Mutating a nanobody against a PemK/MazF family toxin

The target was a bacterial PemK/MazF family toxin from a type II toxin-antitoxin system.

Target sequence, possibly one domain of the protein: MHLSASLCVVSKDLFNRSTGLAIVCPITNTDRVFPFHVPIPKDSKLTGFIMVEQVKSVDFHSRRAKRIEHGNDELHSDVLSILDACIY

Starting nanobody (VHH) sequence: QVQLVESGGGLVQAGGSLRLSCAASGSSSDYLSDGWYRQAPGKQRELVATIYRSGGTEYADSVKGRFTISRDNAKNTVYLQMNSLKPEDTAVYYCRHNERSGYYLDYYWGQGTQVTVSS

In silico complex, binder last:
Amino acid sequence: MHLSASLCVVSKDLFNRSTGLAIVCPITNTDRVFPFHVPIPKDSKLTGFIMVEQVKSVDFHSRRAKRIEHGNDELHSDVLSILDACIY
Amino acid sequence: QVQLVESGGGLVQAGGSLRLSCAASGSSSDYLSDGWYRQAPGKQRELVATIYRSGGTEYADSVKGRFTISRDNAKNTVYLQMNSLKPEDTAVYYCRHNERSGYYLDYYWGQGTQVTVSS
């Protein structure tokens, strides 16, 4: 999982390369007390909240230059835990 | 409050197997996921495996095909079956439990269990 200034990429590299797409969750700086938002950890270079309920696909190639930081495993699991609960 | 108790660690020779257990008490019905993490001396803690409420799983590339995460919902316990162990798997293993508390995510960590794989 990697983060940009405005997006959290949740899709695997094989999916991204095979389709030319990335599955992403947008990042907001607005703290809404909302069950589908995951806060970015304080020790990250980025700040904000990952809006899992706004998951979408985007063109993977147009987003490659904006990668700023790799998301940690804990954040990845938290985002996917919410996404899983949204579907199942 | 959720409390996690890990067990099953120990010393084992390369190629051997261990099964870790993590029993949770005080967990709510809004359980989301459980995971196993590990930390070797001088290294950052890394994800080993996650199991989601749906039953979906994820594994670190270094353990795929050798480790299996599973959960017994009746016992509120998550397991990590570790086969074909390598010296590189030596670490303290921690369980992590994630659940929703109202509008917030809560996560809990166990105290850790040592796994040592000798060559």

Residues are numbered sequentially along each chain, without an antibody numbering scheme. The site on the toxin was mostly helical, running from Asp73 to Ala85 and mixing acids (Asp73, Glu74, Asp78, Asp84) with polar residues (His76, Ser77, Ser81) and nonpolar ones (Leu80, Ile82, Ala85). Loops added Val33, Pro35, Phe36 and Tyr88. The nanobody met this surface with all three CDR loops and part of its framework.

All structures and outcomes here were computed, and none was checked by experiment. In each round, a script mutated the best design so far, called the reference, and the variant was compared with it.

Round 1. S33R replaced a CDR1 serine that hydrogen-bonded to toxin Ser81, and Y104F replaced a CDR3 tyrosine that rested against toxin Val33. The modelled interaction got weaker. Arg33 kept the hydrogen bond and formed salt bridges with toxin Glu74 and Asp78, but nanobody Arg45 lost its own bridge to Glu74, and Phe104 made no lasting contact. The new arginine may have competed for acids that already had partners, although either mutation could have been responsible.

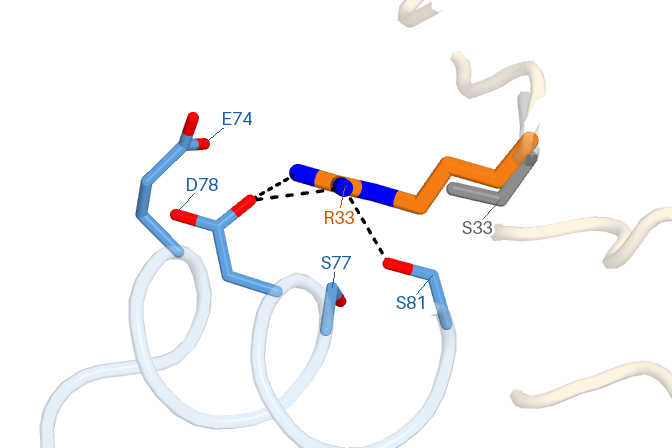
S33R beside toxin Glu74, Ser77, Asp78 and Ser81, with the old side chain gray, the new one orange and the toxin residues blue. In every panel, a dashed line is a polar contact in that particular model; the discussion ignores those that don't recur across predictions.

Round 2. Y31S changed a CDR1 tyrosine with no stable toxin contact, while Y52F removed the hydroxyl from a CDR2 ring lying on toxin Leu80, Ser81 and Asp84. The pair was predicted to be advantageous, and the variant became the reference. Phe52 kept the same neighbours, and nanobody Asn98 took over the Ser81 hydrogen bond from Ser33. A less polar ring may have suited Leu80, but the two mutations were not tested separately.

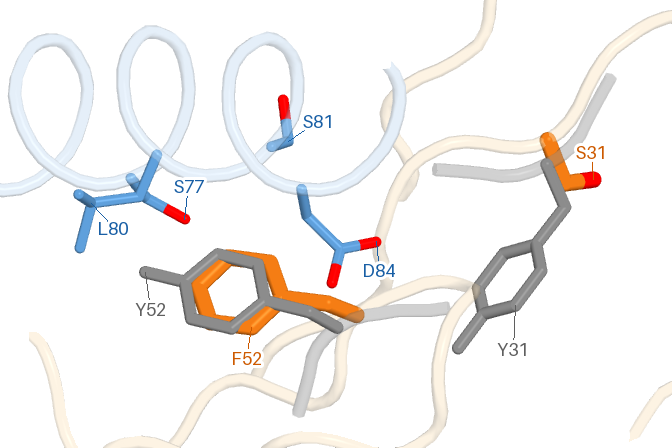
Y52F and Y31S, shown with toxin Ser77, Leu80, Ser81 and Asp84.

Round 3. N98G removed the CDR3 side chain that now hydrogen-bonded to toxin Ser81. It was predicted to be tolerated, with no clear gain, so the reference stayed. Gly98 made no stable contact and nanobody Tyr107 eased off toxin Asp78, while nanobody Arg53 gained a backbone hydrogen bond to toxin Asp84. The asparagine's bond was apparently dispensable or readily compensated.

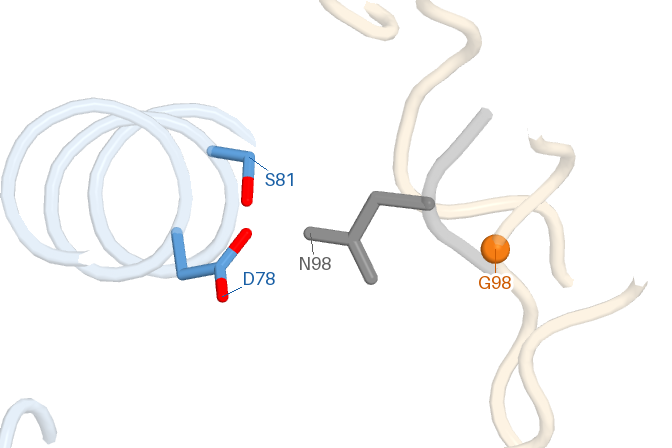
N98G next to toxin Asp78 and Ser81.

Round 4. N98L exchanged the same asparagine, the partner of toxin Ser81, for a nonpolar residue of similar size. The modelled interaction grew stronger, and the mutation was carried forward. Leu98 packed against toxin Asp78 in place of nanobody Tyr107. Nanobody Ser33 recovered its bond to Ser81, and the Arg53 backbone bond appeared again. Since glycine had also produced that backbone bond without benefit, leucine's packing or the restored serine bond was the likelier cause.

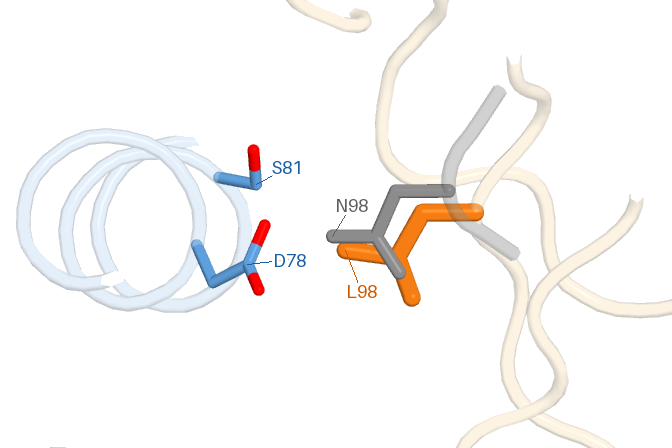
N98L next to toxin Asp78 and Ser81.

Round 5. S54P altered a CDR2 serine that held toxin Asp84 through backbone and side-chain hydrogen bonds and touched Tyr88. L105F enlarged a CDR3 leucine lying against toxin Val38 and Ile82. Together they were predicted to be severely damaging. The nanobody could not be placed reliably, leaving no new contacts to read. Proline lacks both an amide hydrogen and a hydroxyl, so it may have broken the bonds to Asp84, and phenylalanine may have been too bulky.

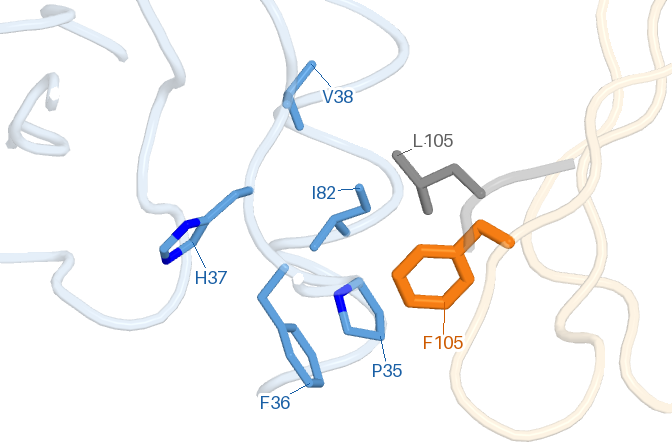
L105F among toxin Pro35, Phe36, His37, Val38 and Ile82.

Round 6. S54N alone lengthened the serine that engaged toxin Asp84 and Tyr88. This weakened the modelled interaction. Asn54 kept both hydrogen bonds and added packing against Asp84, while elsewhere nanobody Leu105 gained contact with toxin Pro35 and nanobody Glu58 lost contact with toxin Leu80. These contacts did not clearly explain the decline.

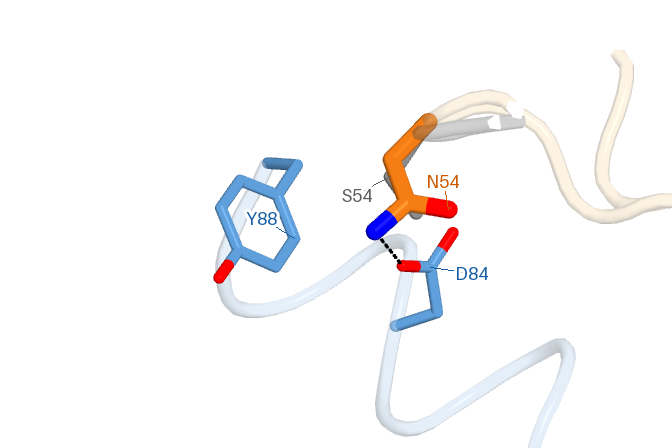
S54N with toxin Asp84 and Tyr88.

Round 7. R100F put an aromatic ring in place of a CDR3 arginine that leaned on toxin Pro35 and Phe36. The prediction was essentially unchanged, and the mutation was not kept. Phe100 retained both contacts and also reached toxin Ile82, while nanobody Arg53 lost a hydrogen bond to the backbone of toxin Ala85. Position 100 seemed not to need a positive charge against this nonpolar patch.

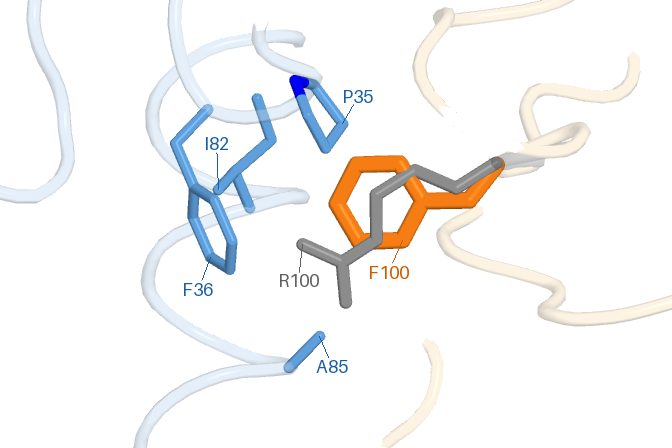
R100F near toxin Pro35, Phe36, Ile82 and Ala85.

Round 8. S54T, L105Y and Y107W came together. Ser54 had bonded to toxin Asp84, Leu105 had sat against toxin Val38 and Ile82, and Tyr107 in CDR3 had only grazed toxin Asp78. The modelled interaction became much weaker, and no dependable binding arrangement emerged. Branching at position 54 or larger side chains in CDR3 could have crowded the interface, but their effects could not be separated.

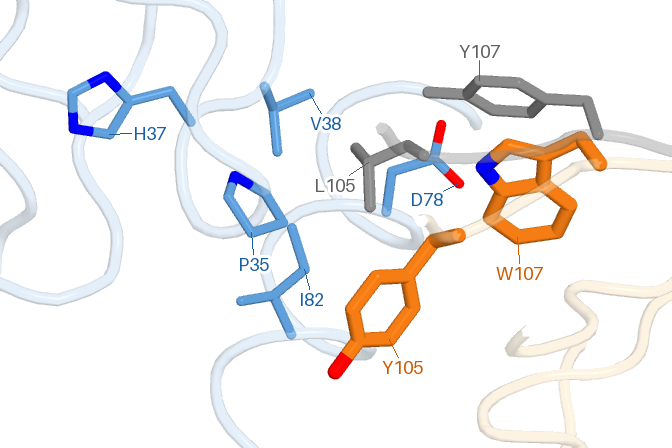
L105Y and Y107W, with the variant laid onto the earlier design's pose, near toxin Pro35, Val38, Asp78 and Ile82.

Round 9. S33Y swapped the small CDR1 partner of toxin Ser81 for a large aromatic residue. It was predicted to be highly damaging, and the position of the nanobody became uncertain. As this was the only mutation, it suggested that a rigid ring did not fit where serine had approached the helix.

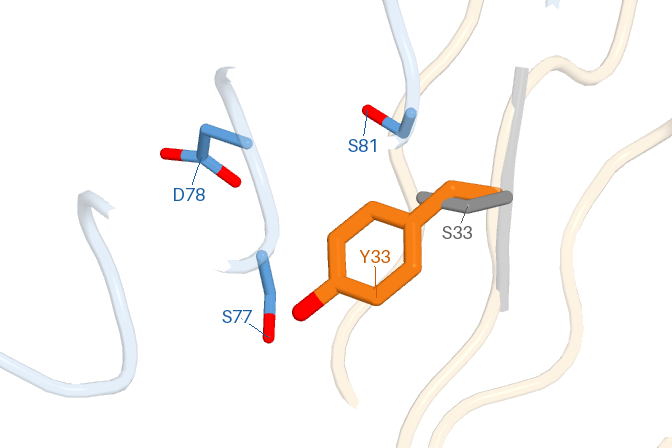
S33Y facing toxin Ser77, Asp78 and Ser81.

Round 10. F52L and R53E changed adjacent CDR2 residues. Phe52 had covered toxin Leu80, Ser81 and Asp84, and Arg53 had hydrogen-bonded to toxin Asp84 and Ala85. The modelled interaction weakened sharply. Leu52 kept the ring's partners, but Glu53 only brushed Asp84, and nanobody Ser33 lost its bond to Ser81. Repulsion between Glu53 and Asp84 was a plausible cause, perhaps compounded by removal of the ring.

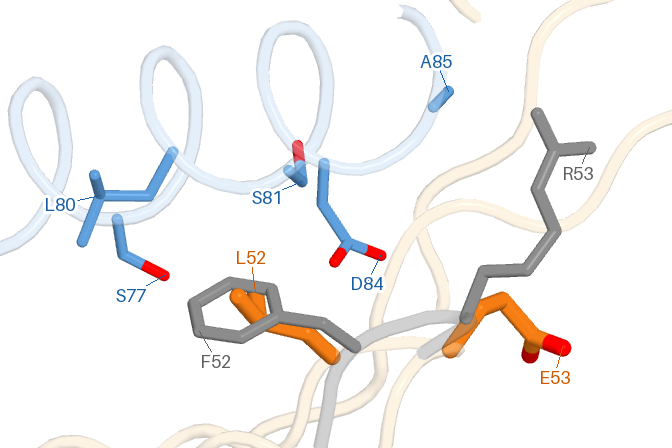
F52L and R53E along toxin Ser77, Leu80, Ser81, Asp84 and Ala85.

Round 11. F52I changed only the ring that lay across toxin Leu80, Ser81 and Asp84. The predicted damage was large, and no trustworthy complex was obtained. Being hydrophobic was evidently not enough here. Isoleucine branches close to the backbone and probably could not reproduce the flat face of phenylalanine.

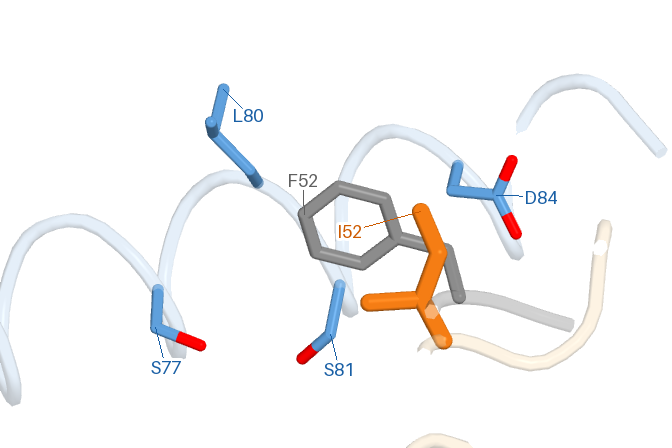
F52I opposite toxin Ser77, Leu80, Ser81 and Asp84.

Round 12. F52L was paired with R100L, replacing the ring on toxin Leu80, Ser81 and Asp84 and the arginine on toxin Pro35 and Phe36. The combination was predicted to be damaging. Leu52 no longer reached Leu80, and Leu100 kept only Pro35, so reduced packing at either position could have mattered. The decline was milder than in round 10, consistent with R53E having added harm there.

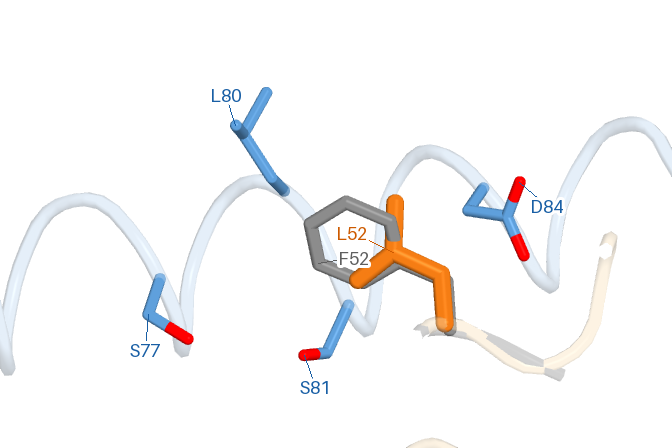
F52L opposite toxin Ser77, Leu80, Ser81 and Asp84.

Round 13. E99Q, R100I and Y107K all fell in CDR3. Glu99 had no lasting toxin contact, Arg100 lay on toxin Pro35 and Phe36, and Tyr107 skimmed toxin Asp78. The modelled interaction got stronger, making this variant the reference. Lys107 formed a salt bridge with Asp78, Ile100 preserved both loop contacts, and Gln99 remained without a partner. Nanobody Tyr37 and Leu47 gained contacts with toxin Asp73 and nanobody Glu58 bonded to toxin His76, though Arg53 loosened its hold on toxin Ala85. The salt bridge was an attractive explanation, as was removing an acid from a loop facing an acidic site, but no mutation was isolated.

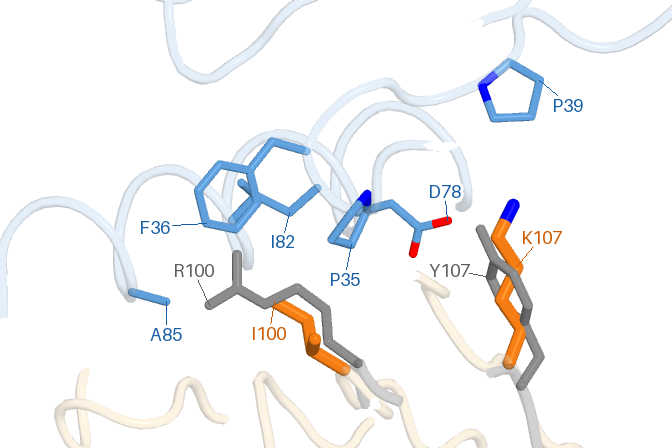
R100I and Y107K with toxin Pro35, Phe36, Pro39, Asp78, Ile82 and Ala85.

Round 14. S33T added a methyl group to the partner of toxin Ser81, and L105V shortened the leucine now resting on toxin Pro35 and Ile82. These conservative mutations were predicted to be very damaging. Thr33 kept the hydrogen bond, but Val105 lost Ile82, and nanobody Ile100 came away from toxin Pro35 and Phe36. Leucine's reach may have helped seat CDR3 on this patch, though threonine could also have shifted the fit.

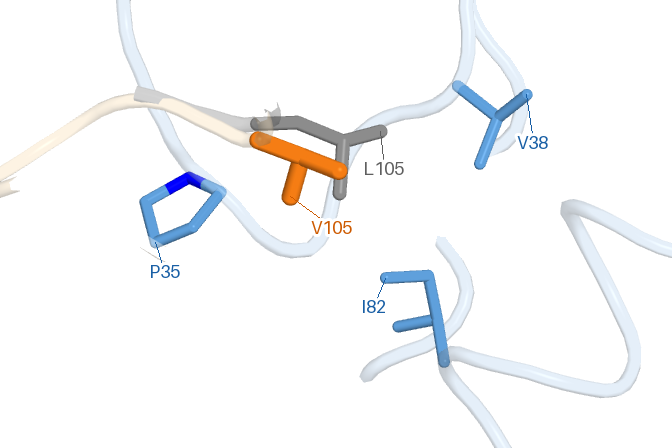
L105V beside toxin Pro35, Val38 and Ile82.

Round 15. S28T modified a CDR1 serine that had no regular contact with the toxin. The modelled interaction stayed about the same, and the reference was retained. Thr28 found no partner either, as expected for a position away from the interface.

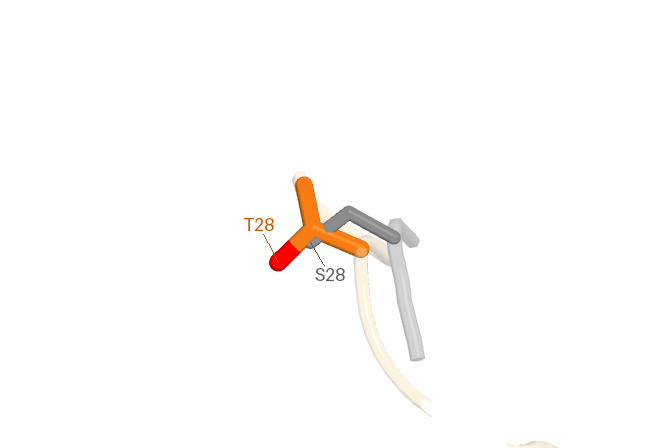
S28T, with no toxin residue close enough to be drawn.

Round 16. L32Y, R53Y and Y104V changed one residue in each CDR. Leu32 had lightly touched toxin Ser81, Ile82 and Ala85, Arg53 by now only grazed toxin Asp84 and Ala85, and Tyr104 lay against toxin Val33. The result was a weaker modelled interaction. Tyr32 packed against Ile82 and Ala85, and Tyr53 made a backbone bond to Asp84 and reached toxin Tyr88. However, Val104 lost Val33, nanobody Ile100 left toxin Phe36, and the salt bridge from nanobody Arg45 to toxin Glu74 broke. Those losses may have outweighed the gains.

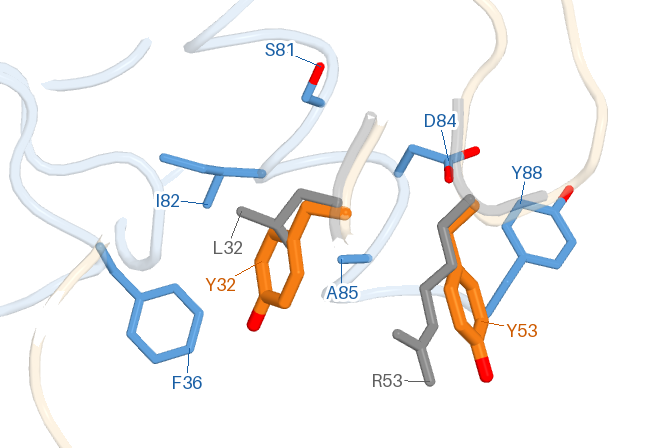
L32Y and R53Y near toxin Phe36, Ser81, Ile82, Asp84, Ala85 and Tyr88.

Round 17. D34M in CDR1 and D106L in CDR3 replaced two aspartates, neither in steady contact with the toxin. They were predicted to be tolerated but were not adopted. Neither new side chain engaged the target. Nanobody Lys107 gained a salt bridge to toxin Glu74 as nanobody Trp109 lost its packing there, and these changes may have cancelled out.

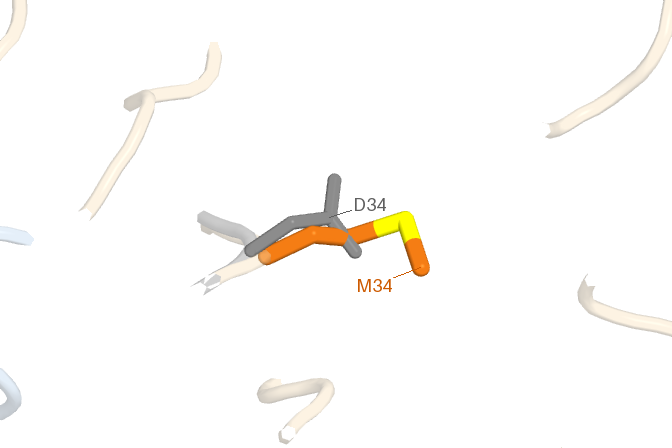
D34M, with no toxin residue near enough to be shown.

Round 18. S28T, D34M and D106L were combined, all at positions without a stable toxin partner. Once more the modelled interaction hardly moved, and the reference stood. The new residues made no lasting contacts, the exchange at toxin Glu74 recurred, and nanobody Tyr37 slipped off toxin Asp73. Removing negative charge at these positions seemed insufficient to help.

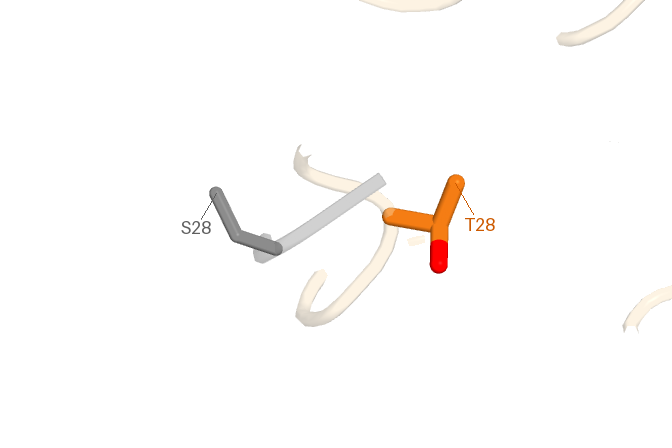
S28T in the combined variant, with no toxin residue within drawing range.

The best design overall came from round 13 and carried Y31S, Y52F, N98L, E99Q, R100I and Y107K. Its modelled interaction was far stronger than that of the starting nanobody, although confidence in the predicted interface was only moderate.

Final sequence: QVQLVESGGGLVQAGGSLRLSCAASGSSSDSLSDGWYRQAPGKQRELVATIFRSGGTEYADSVKGRFTISRDNAKNTVYLQMNSLKPEDTAVYYCRHLQISGYYLDKYWGQGTQVTVSS

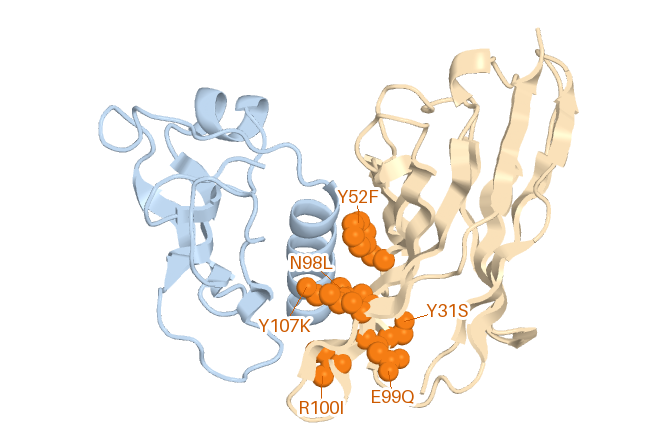
The whole final complex, with the toxin pale blue, the nanobody pale orange and the side chains that differ from the start as orange spheres.

Along the toxin helix, the predictions favored a nanobody with phenylalanine at 52 over Leu80, Ser81 and Asp84, and small hydrogen-bonding serines at 33 and 54 facing Ser81 and Asp84. Around toxin Asp78 they favored leucine at 98 and, as part of a combined change, lysine at 107. The toxin's nonpolar patch of Pro35, Phe36 and Ile82 was best served by leucine at 105, while position 100 accepted arginine, phenylalanine or isoleucine. Nanobody Arg45 and Arg96 supplied further salt bridges, Thr50 and Glu58 hydrogen bonds, and Tyr37, Leu47 and Trp109 packing, but none of these was mutated, so their importance remained untested.

The clearest things to avoid in the predictions were tyrosine at 33, isoleucine at 52 and asparagine at 54, each damaging alone. Leucine at 52, an acid at 53, other replacements of the two serines, and every tested replacement of Tyr104 or Leu105 were also disfavored, though only in combinations. Overall, the predictions favored a close fit on the helix, positive charges placed where they did not displace existing salt bridges, and a CDR3 that stayed seated on the nonpolar patch.